The target is a BMC domain-containing protein from Bacillaceae.

Target sequence: MKRSLGLIEVIGTVTAMIAIDAMSKHAFVEVIKVEEAGSGLLTIMIEGDLASVQAALEVGATQASHHGEVVTMKSIPKPDDKMYGKLIPDKEGDSA

Starting nanobody, numbered sequentially along the chain: QVQLQESGGGLVQAGGSLRLSCAASGHTFNIINMGWFRQAPGKEREFVGAISWSDGYTSYADSVKDRFTISRDNAKNTVYLEMNNLKPEDTAVYYCAARRLTGRGYFGPNQPTYWGQGTQVTVSS

All structures and effects described here come from computation, and none has been measured by experiment.

The first round makes the changes S54N in CDR2 and Y106N in CDR3. Set against the starting design, the variant is predicted to be a weaker binder. Binder Ser54 only grazes target Lys25, but Tyr106 rests on Ile20 and Asp21 of a target helix, a surface that the smaller asparagine may cover poorly. The variant has no reliable pose in which to check this.

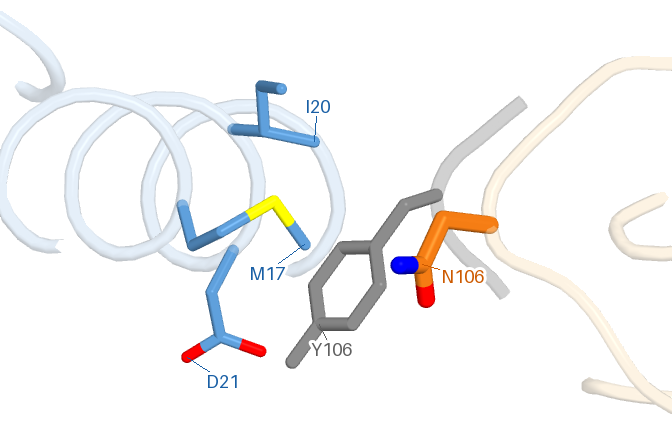
Y106N beside target Met17, Ile20 and Asp21, with the old side chain gray, the new one orange and the target's residues blue. Throughout, dashed lines are the polar contacts of just the one model drawn; the discussion ignores those that don't recur across predictions.

With D55L in CDR2 and A97K in CDR3, predicted affinity sinks below that of the starting design. Binder Asp55 forms a hydrogen bond to target His26, which a leucine side chain cannot do, and Ala97 lies against Phe28 in a target loop, where a long, charged lysine may fit badly. The new pose is uncertain, so either change could be responsible.

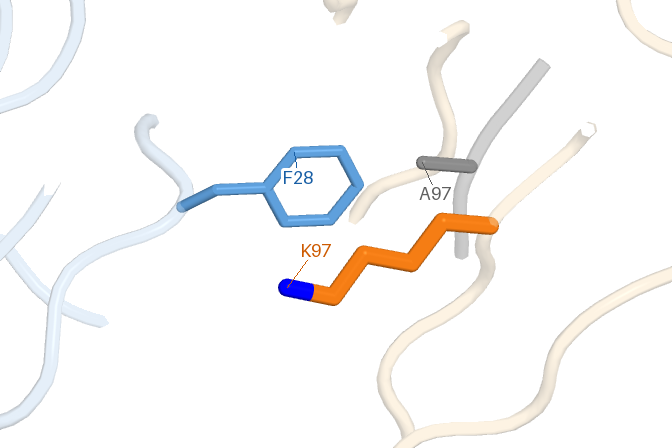
A97K beside target Phe28.

Together, S52Y, A97I and P109H are predicted to reduce affinity. Binder Ser52 in CDR2 lightly brushes target Lys25 and His26, Ala97 meets Phe28, and Pro109 in CDR3 just reaches Glu30. Every replacement is larger, so crowding is plausible, though no dependable pose emerges.

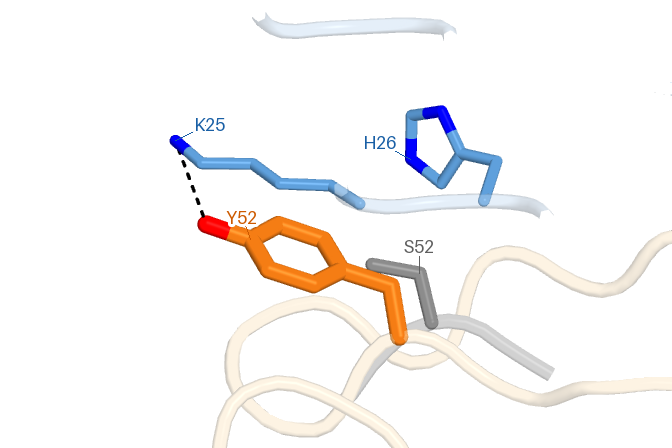
S52Y beside target Lys25 and His26.

For N33D, R99K and Y106W, the computed result is a large loss in affinity. Binder Asn33 in CDR1 hydrogen bonds to the target backbone at Lys25 and Ala27, and Arg99 in CDR3 does so at Ser24, Ala27 and Val29. Backbone carbonyls tend to gather where a helix ends, and aspartate can offer them only a negative charge. That is one possible cause, but the pose is unresolved and the bulkier Trp106 may also matter.

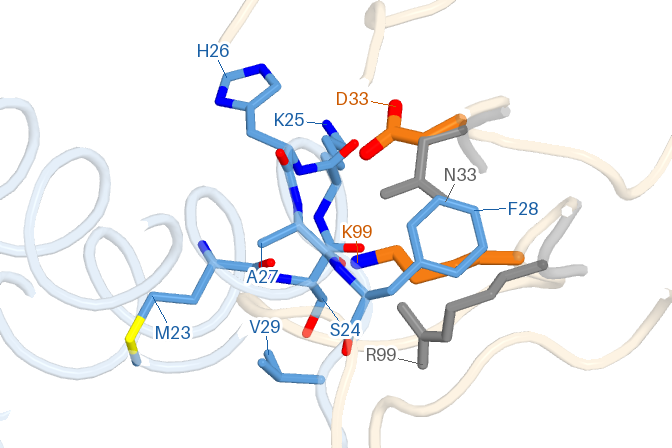
N33D and R99K near target residues Met23 to Val29, with the variant laid onto the earlier pose.

Swap in N33V and F107Y, and the nanobody ends up a stronger binder in the prediction. Its Val33 gives up the backbone hydrogen bonds but keeps contact with target Phe28, while Tyr107 in CDR3 adds target Ile20 to the phenylalanine's contact with Val34. Binder Arg99 also loses its bond to target Ser24. Better nonpolar packing seems to outweigh the lost bonds, and both changes are carried forward as the current lead.

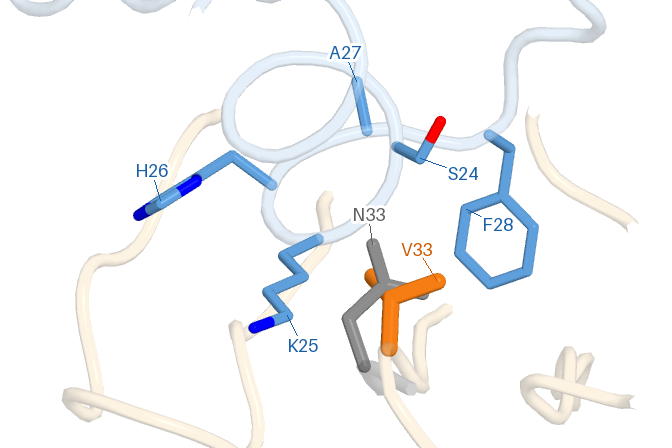
N33V beside target residues Ser24 to Phe28.

The variant with M34L, S54Q and D55H is modelled as a weaker binder than the current lead. Binder positions 34 and 54 remain at the fringes of target Phe28 and Lys25. His55, however, loses the hydrogen bond and packing that aspartate has with target His26, and binder Ser52 loses a bond to the Lys25 backbone. A loosened CDR2 hold on the helix end is the likely explanation.

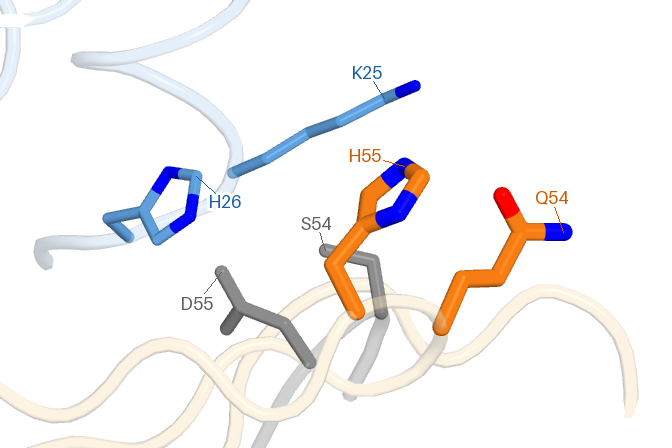
D55H and S54Q beside target Lys25 and His26.

With Y57F, R99K and G108Y, predicted affinity rises above that of the current lead. Binder Phe57 keeps target His26 and also reaches Val59. Lys99 hydrogen bonds to the target backbone at Ser24, Ala27 and Val29, whereas the current lead's arginine only lies against Phe28, so R99K alone probably does not explain its earlier failure.

Binder Tyr108 puts a ring on target strand residues Val31 and Val34, where glycine offers almost nothing. Its neighbor Tyr107 spreads onto target Thr13 and Met17, while Tyr106 lets go of Ile20 and Asp21. All three changes enter the current lead, though their separate contributions are unknown.

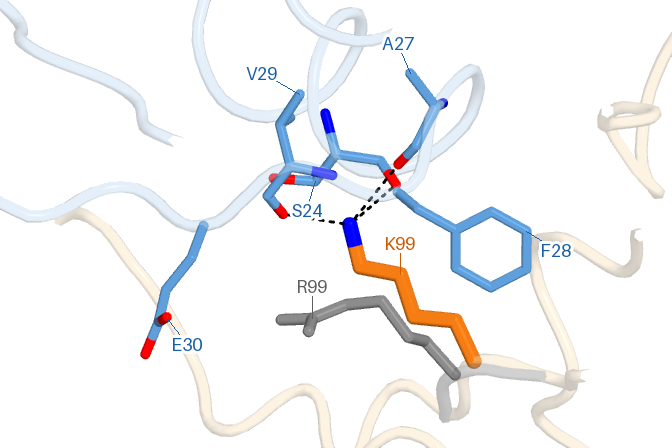
R99K beside target Ser24, Ala27, Phe28, Val29 and Glu30.

Compared with the current lead, S52A, Y106R and T113V are predicted to reduce affinity sharply. Binder Ala52 stays against target His26 but cannot make serine's bond to the Lys25 backbone, and Val113 in CDR3 touches Phe28 as threonine does. Elsewhere, binder Asp55 separates from target His26 and Val33 from Ala27. Position 106 has no lasting contact before or after, so any harm from the arginine is not visible directly.

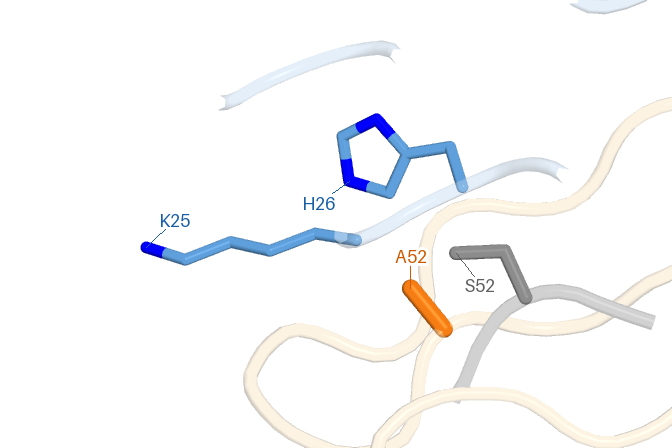
S52A beside target Lys25 and His26.

The combination A97I, Y107A and Y108L gives a computed loss in affinity. In the current lead, Tyr107 covers target Thr13, Met17, Ile20, Val34 and Leu42 and hydrogen bonds to Glu36, with Tyr108 alongside on the strand. Neither replacement holds a contact, suggesting that this broad patch needs large rings. Binder Ile97 still meets target Phe28, but Phe37 and Thr113 no longer do, perhaps because the added bulk displaces them.

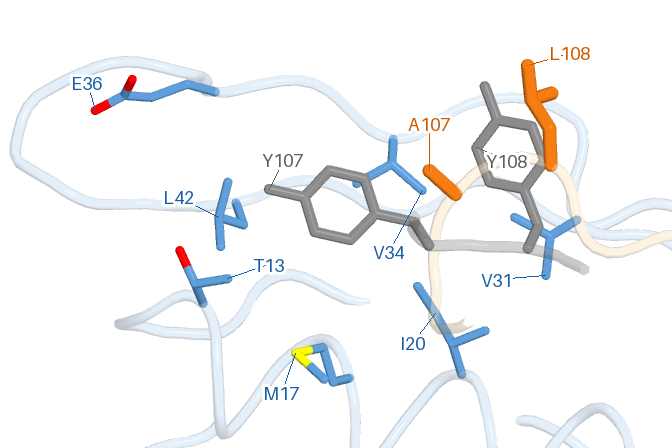
Y107A and Y108L beside target Thr13, Met17, Ile20, Val31, Val34, Glu36 and Leu42.

Introduce I32K, Y107R and Y108F, and the nanobody is predicted to become a much weaker binder. The pose shifts, and both Arg107 and Phe108 lose hold of the target. Binder Lys32 in CDR1 scarcely meets target Lys25, on which isoleucine rests, while Lys99 loses its bonds to Ser24 and Ala27 and Gln111 its bond to Ser24. A charge on the nonpolar patch is a likely culprit, and the shift leaves phenylalanine's own suitability unclear.

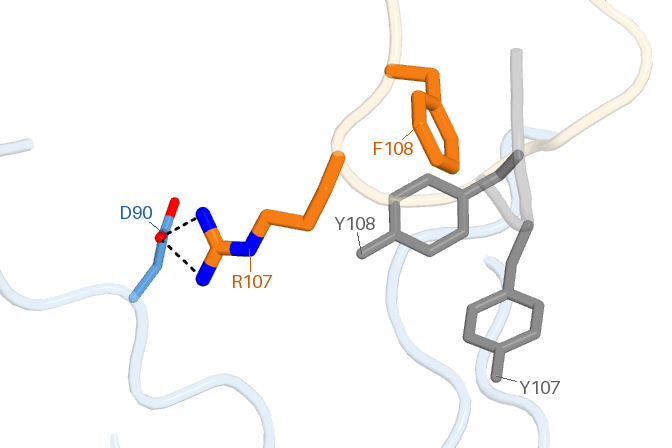
Y107R and Y108F with target Asp90, the old binder laid onto the new pose.

The CDR2 variant S52R, F57G and S59T is also a far weaker binder in the model, and its pose cannot be trusted. Glycine removes the ring that spans target His26 and Val59, while arginine may overfill serine's place beside Lys25 and His26. Binder Ser59 has only a glancing contact with target Ala55 to lose.

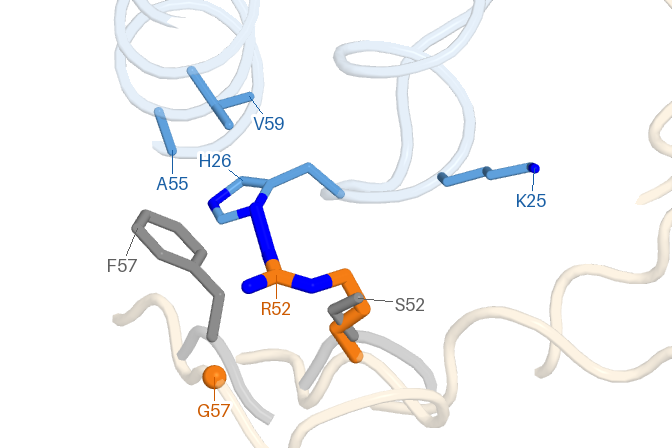
S52R and F57G beside target Lys25, His26, Ala55 and Val59.

With S52A, T102V and T113V, expected affinity climbs above that of the current lead. Binder Ala52 again drops the backbone bond while staying on target His26, Val113 stays on Phe28, and position 102 in CDR3 has no stable contact in either form. The same S52A and T113V fare badly with Y106R, so the difference lies in omitting Arg106, adding Val102, or both. The contacts do not explain the gain, which may involve the shape of CDR3. All three changes are kept.

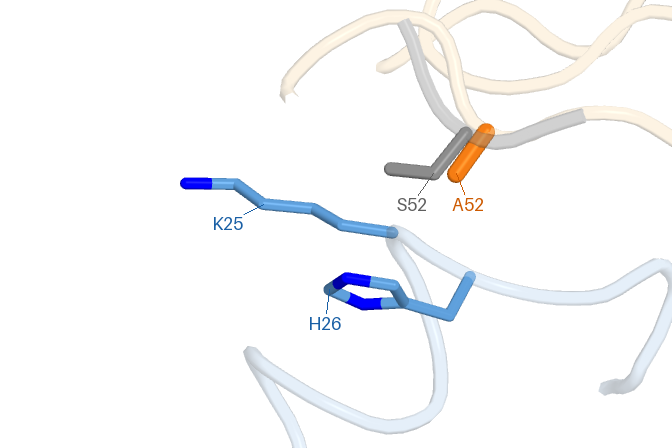
S52A beside target Lys25 and His26.

A52G, S54D and Y107E are predicted to cut affinity severely. Binder Glu107 abandons the tyrosine's patch, Gly52 only skims target Lys25 and His26, and Asp54 makes no lasting contact. The nanobody moves, gaining framework contacts with target Ser52 and Ala55 but losing CDR1 contacts with Lys25 and Ala27. Charge of either sign at position 107 now appears poorly suited to the nonpolar surface.

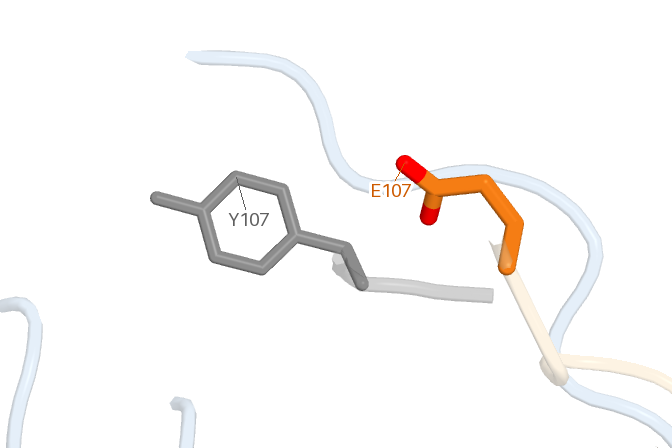
Y107E, with the old binder laid onto the new pose and no target residue close enough to draw.

For G35D, A52T and Y107R, the calculation gives a large loss in affinity and no credible pose. Binder Gly35 lies at the edge of target Phe28, where aspartate would bring both bulk and charge. Threonine enlarges the side chain facing target His26, and arginine again replaces the ring at 107. Any of these could contribute.

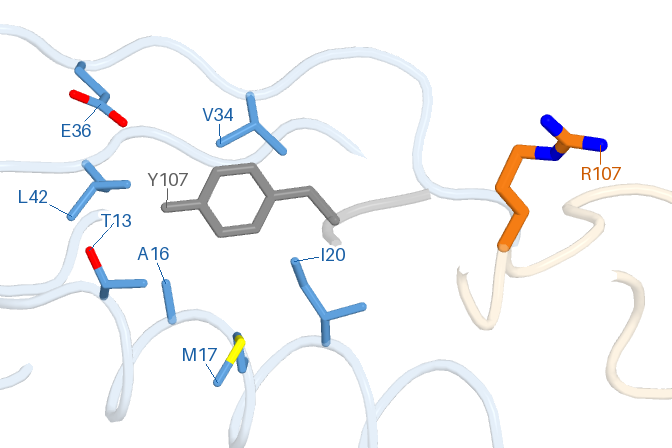
Y107R near target Thr13, Met17, Ile20, Val34, Glu36 and Leu42, with the variant laid onto the earlier pose.

Put in I32E, M34R and Q111Y, and the nanobody is predicted to bind about as well as the current lead. Its Glu32 touches target Lys25 as isoleucine does, Arg34 stays marginal to Phe28, and Tyr111 in CDR3 trades a hydrogen bond to Ser24 for packing against it. These positions seem tolerant, unless their effects cancel, and the changes are not kept.

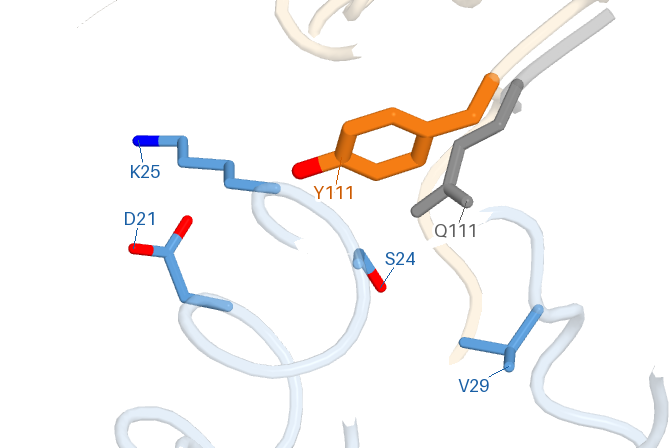
Q111Y beside target Asp21, Ser24, Lys25 and Val29.

Set against the current lead, the variant with V33A, A52S and V113T is predicted to be a much weaker binder. By now binder Val33 nestles against target Lys25, His26, Ala27 and Phe28, and alanine retains only Phe28. The two reversions keep their contacts, but binder Asp55 loses packing on target His26, and Tyr106 loses a contact it has acquired with Met17. Underfilling at position 33 is a plausible cause, although the reversions may share the blame.

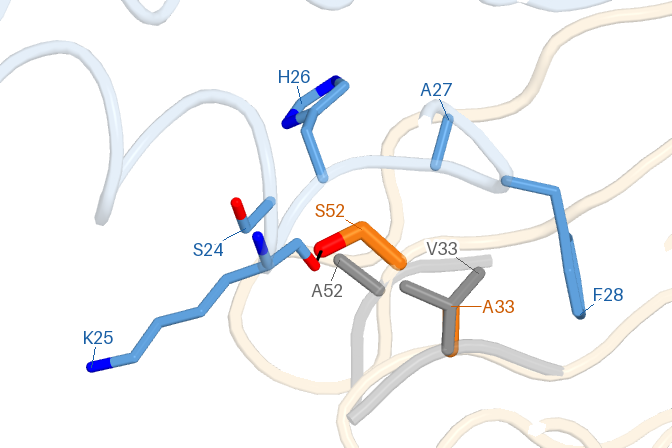
V33A and A52S beside target residues Ser24 to Phe28.

With A97W, Y107Q and Q111N, computed affinity falls far below that of the current lead, and the pose is indeterminate. Tryptophan is probably too large for alanine's place against target Phe28, and glutamine lacks the ring that covers the nonpolar patch. The shorter Asn111 may also fall short of target Ser24.

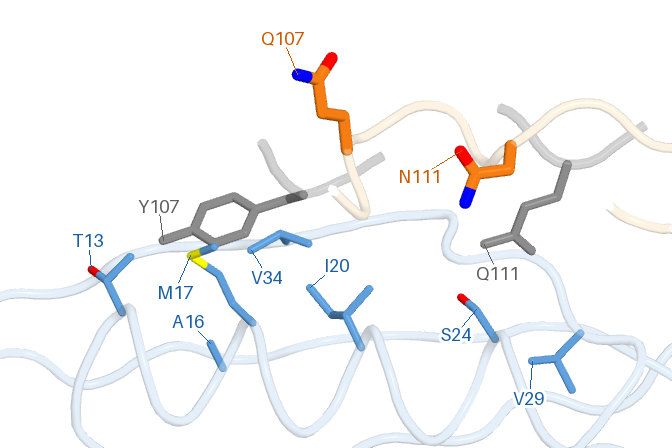
Y107Q and Q111N near target Thr13, Met17, Ile20, Ser24 and Val34.

A52T, F57Y and Y108L are predicted to reduce affinity greatly, even though binder Thr52 gains a hydrogen bond to the target's Lys25 backbone. Tyr57 keeps target His26 but loses Ala55 and Val59. Leu108 keeps only target Val31, giving up Lys33, Val34 and a bond to the Val34 backbone. Binder Tyr107 and Pro109 also leave target Ile20, and Asp55 loses packing on His26. The new bond apparently cannot repay so much lost packing.

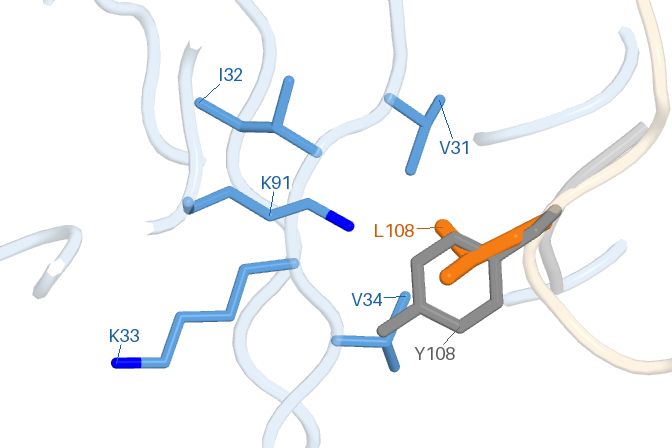
Y108L beside target Val31, Ile32, Lys33, Val34 and Lys91.

The best design overall carries N33V, S52A, Y57F, R99K, T102V, F107Y, G108Y and T113V. It has a confidently modelled interface and is predicted to bind far more strongly than the starting nanobody.

Final sequence: QVQLQESGGGLVQAGGSLRLSCAASGHTFNIIVMGWFRQAPGKEREFVGAIAWSDGFTSYADSVKDRFTISRDNAKNTVYLEMNNLKPEDTAVYYCAAKRLVGRGYYYPNQPVYWGQGTQVTVSS

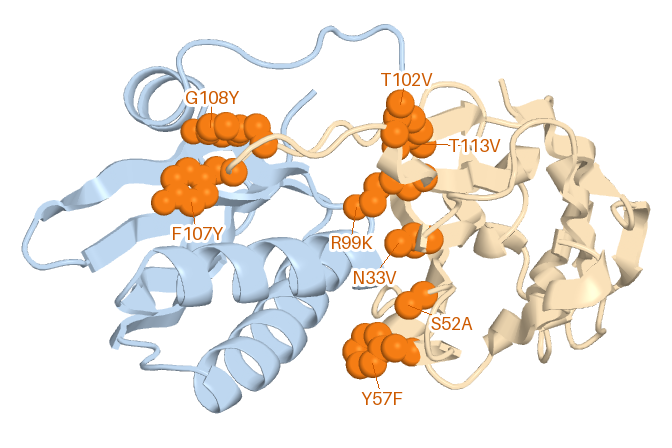
The whole final complex, with the target pale blue, the binder pale orange and the side chains that differ from the start as orange spheres.

The predictions favor a binder that covers the target's nonpolar helix and strand surface with aromatic rings: Tyr107 over Thr13, Met17, Ile20, Val34 and Leu42, and Tyr108 along Val31, Lys33 and Val34. They also favor enclosing target Phe28 with compact Val33, Ala50, Ala97 and Val113 and framework Phe37, while Lys99 donates hydrogen bonds to the nearby backbone. At target His26, the preferred arrangement is a small residue at binder position 52, a hydrogen-bonding Asp55, and Phe57 bridging to Ala55 and Val59.

Because changes always come in groups, these preferences remain inferences. The predictions argue against charged or small side chains at binder position 107, leucine at 108, bulk at 52 or 97, aspartate or alanine at 33, and replacing Asp55 or Tyr106. Positions 32, 34 and 111 appear to allow more freedom.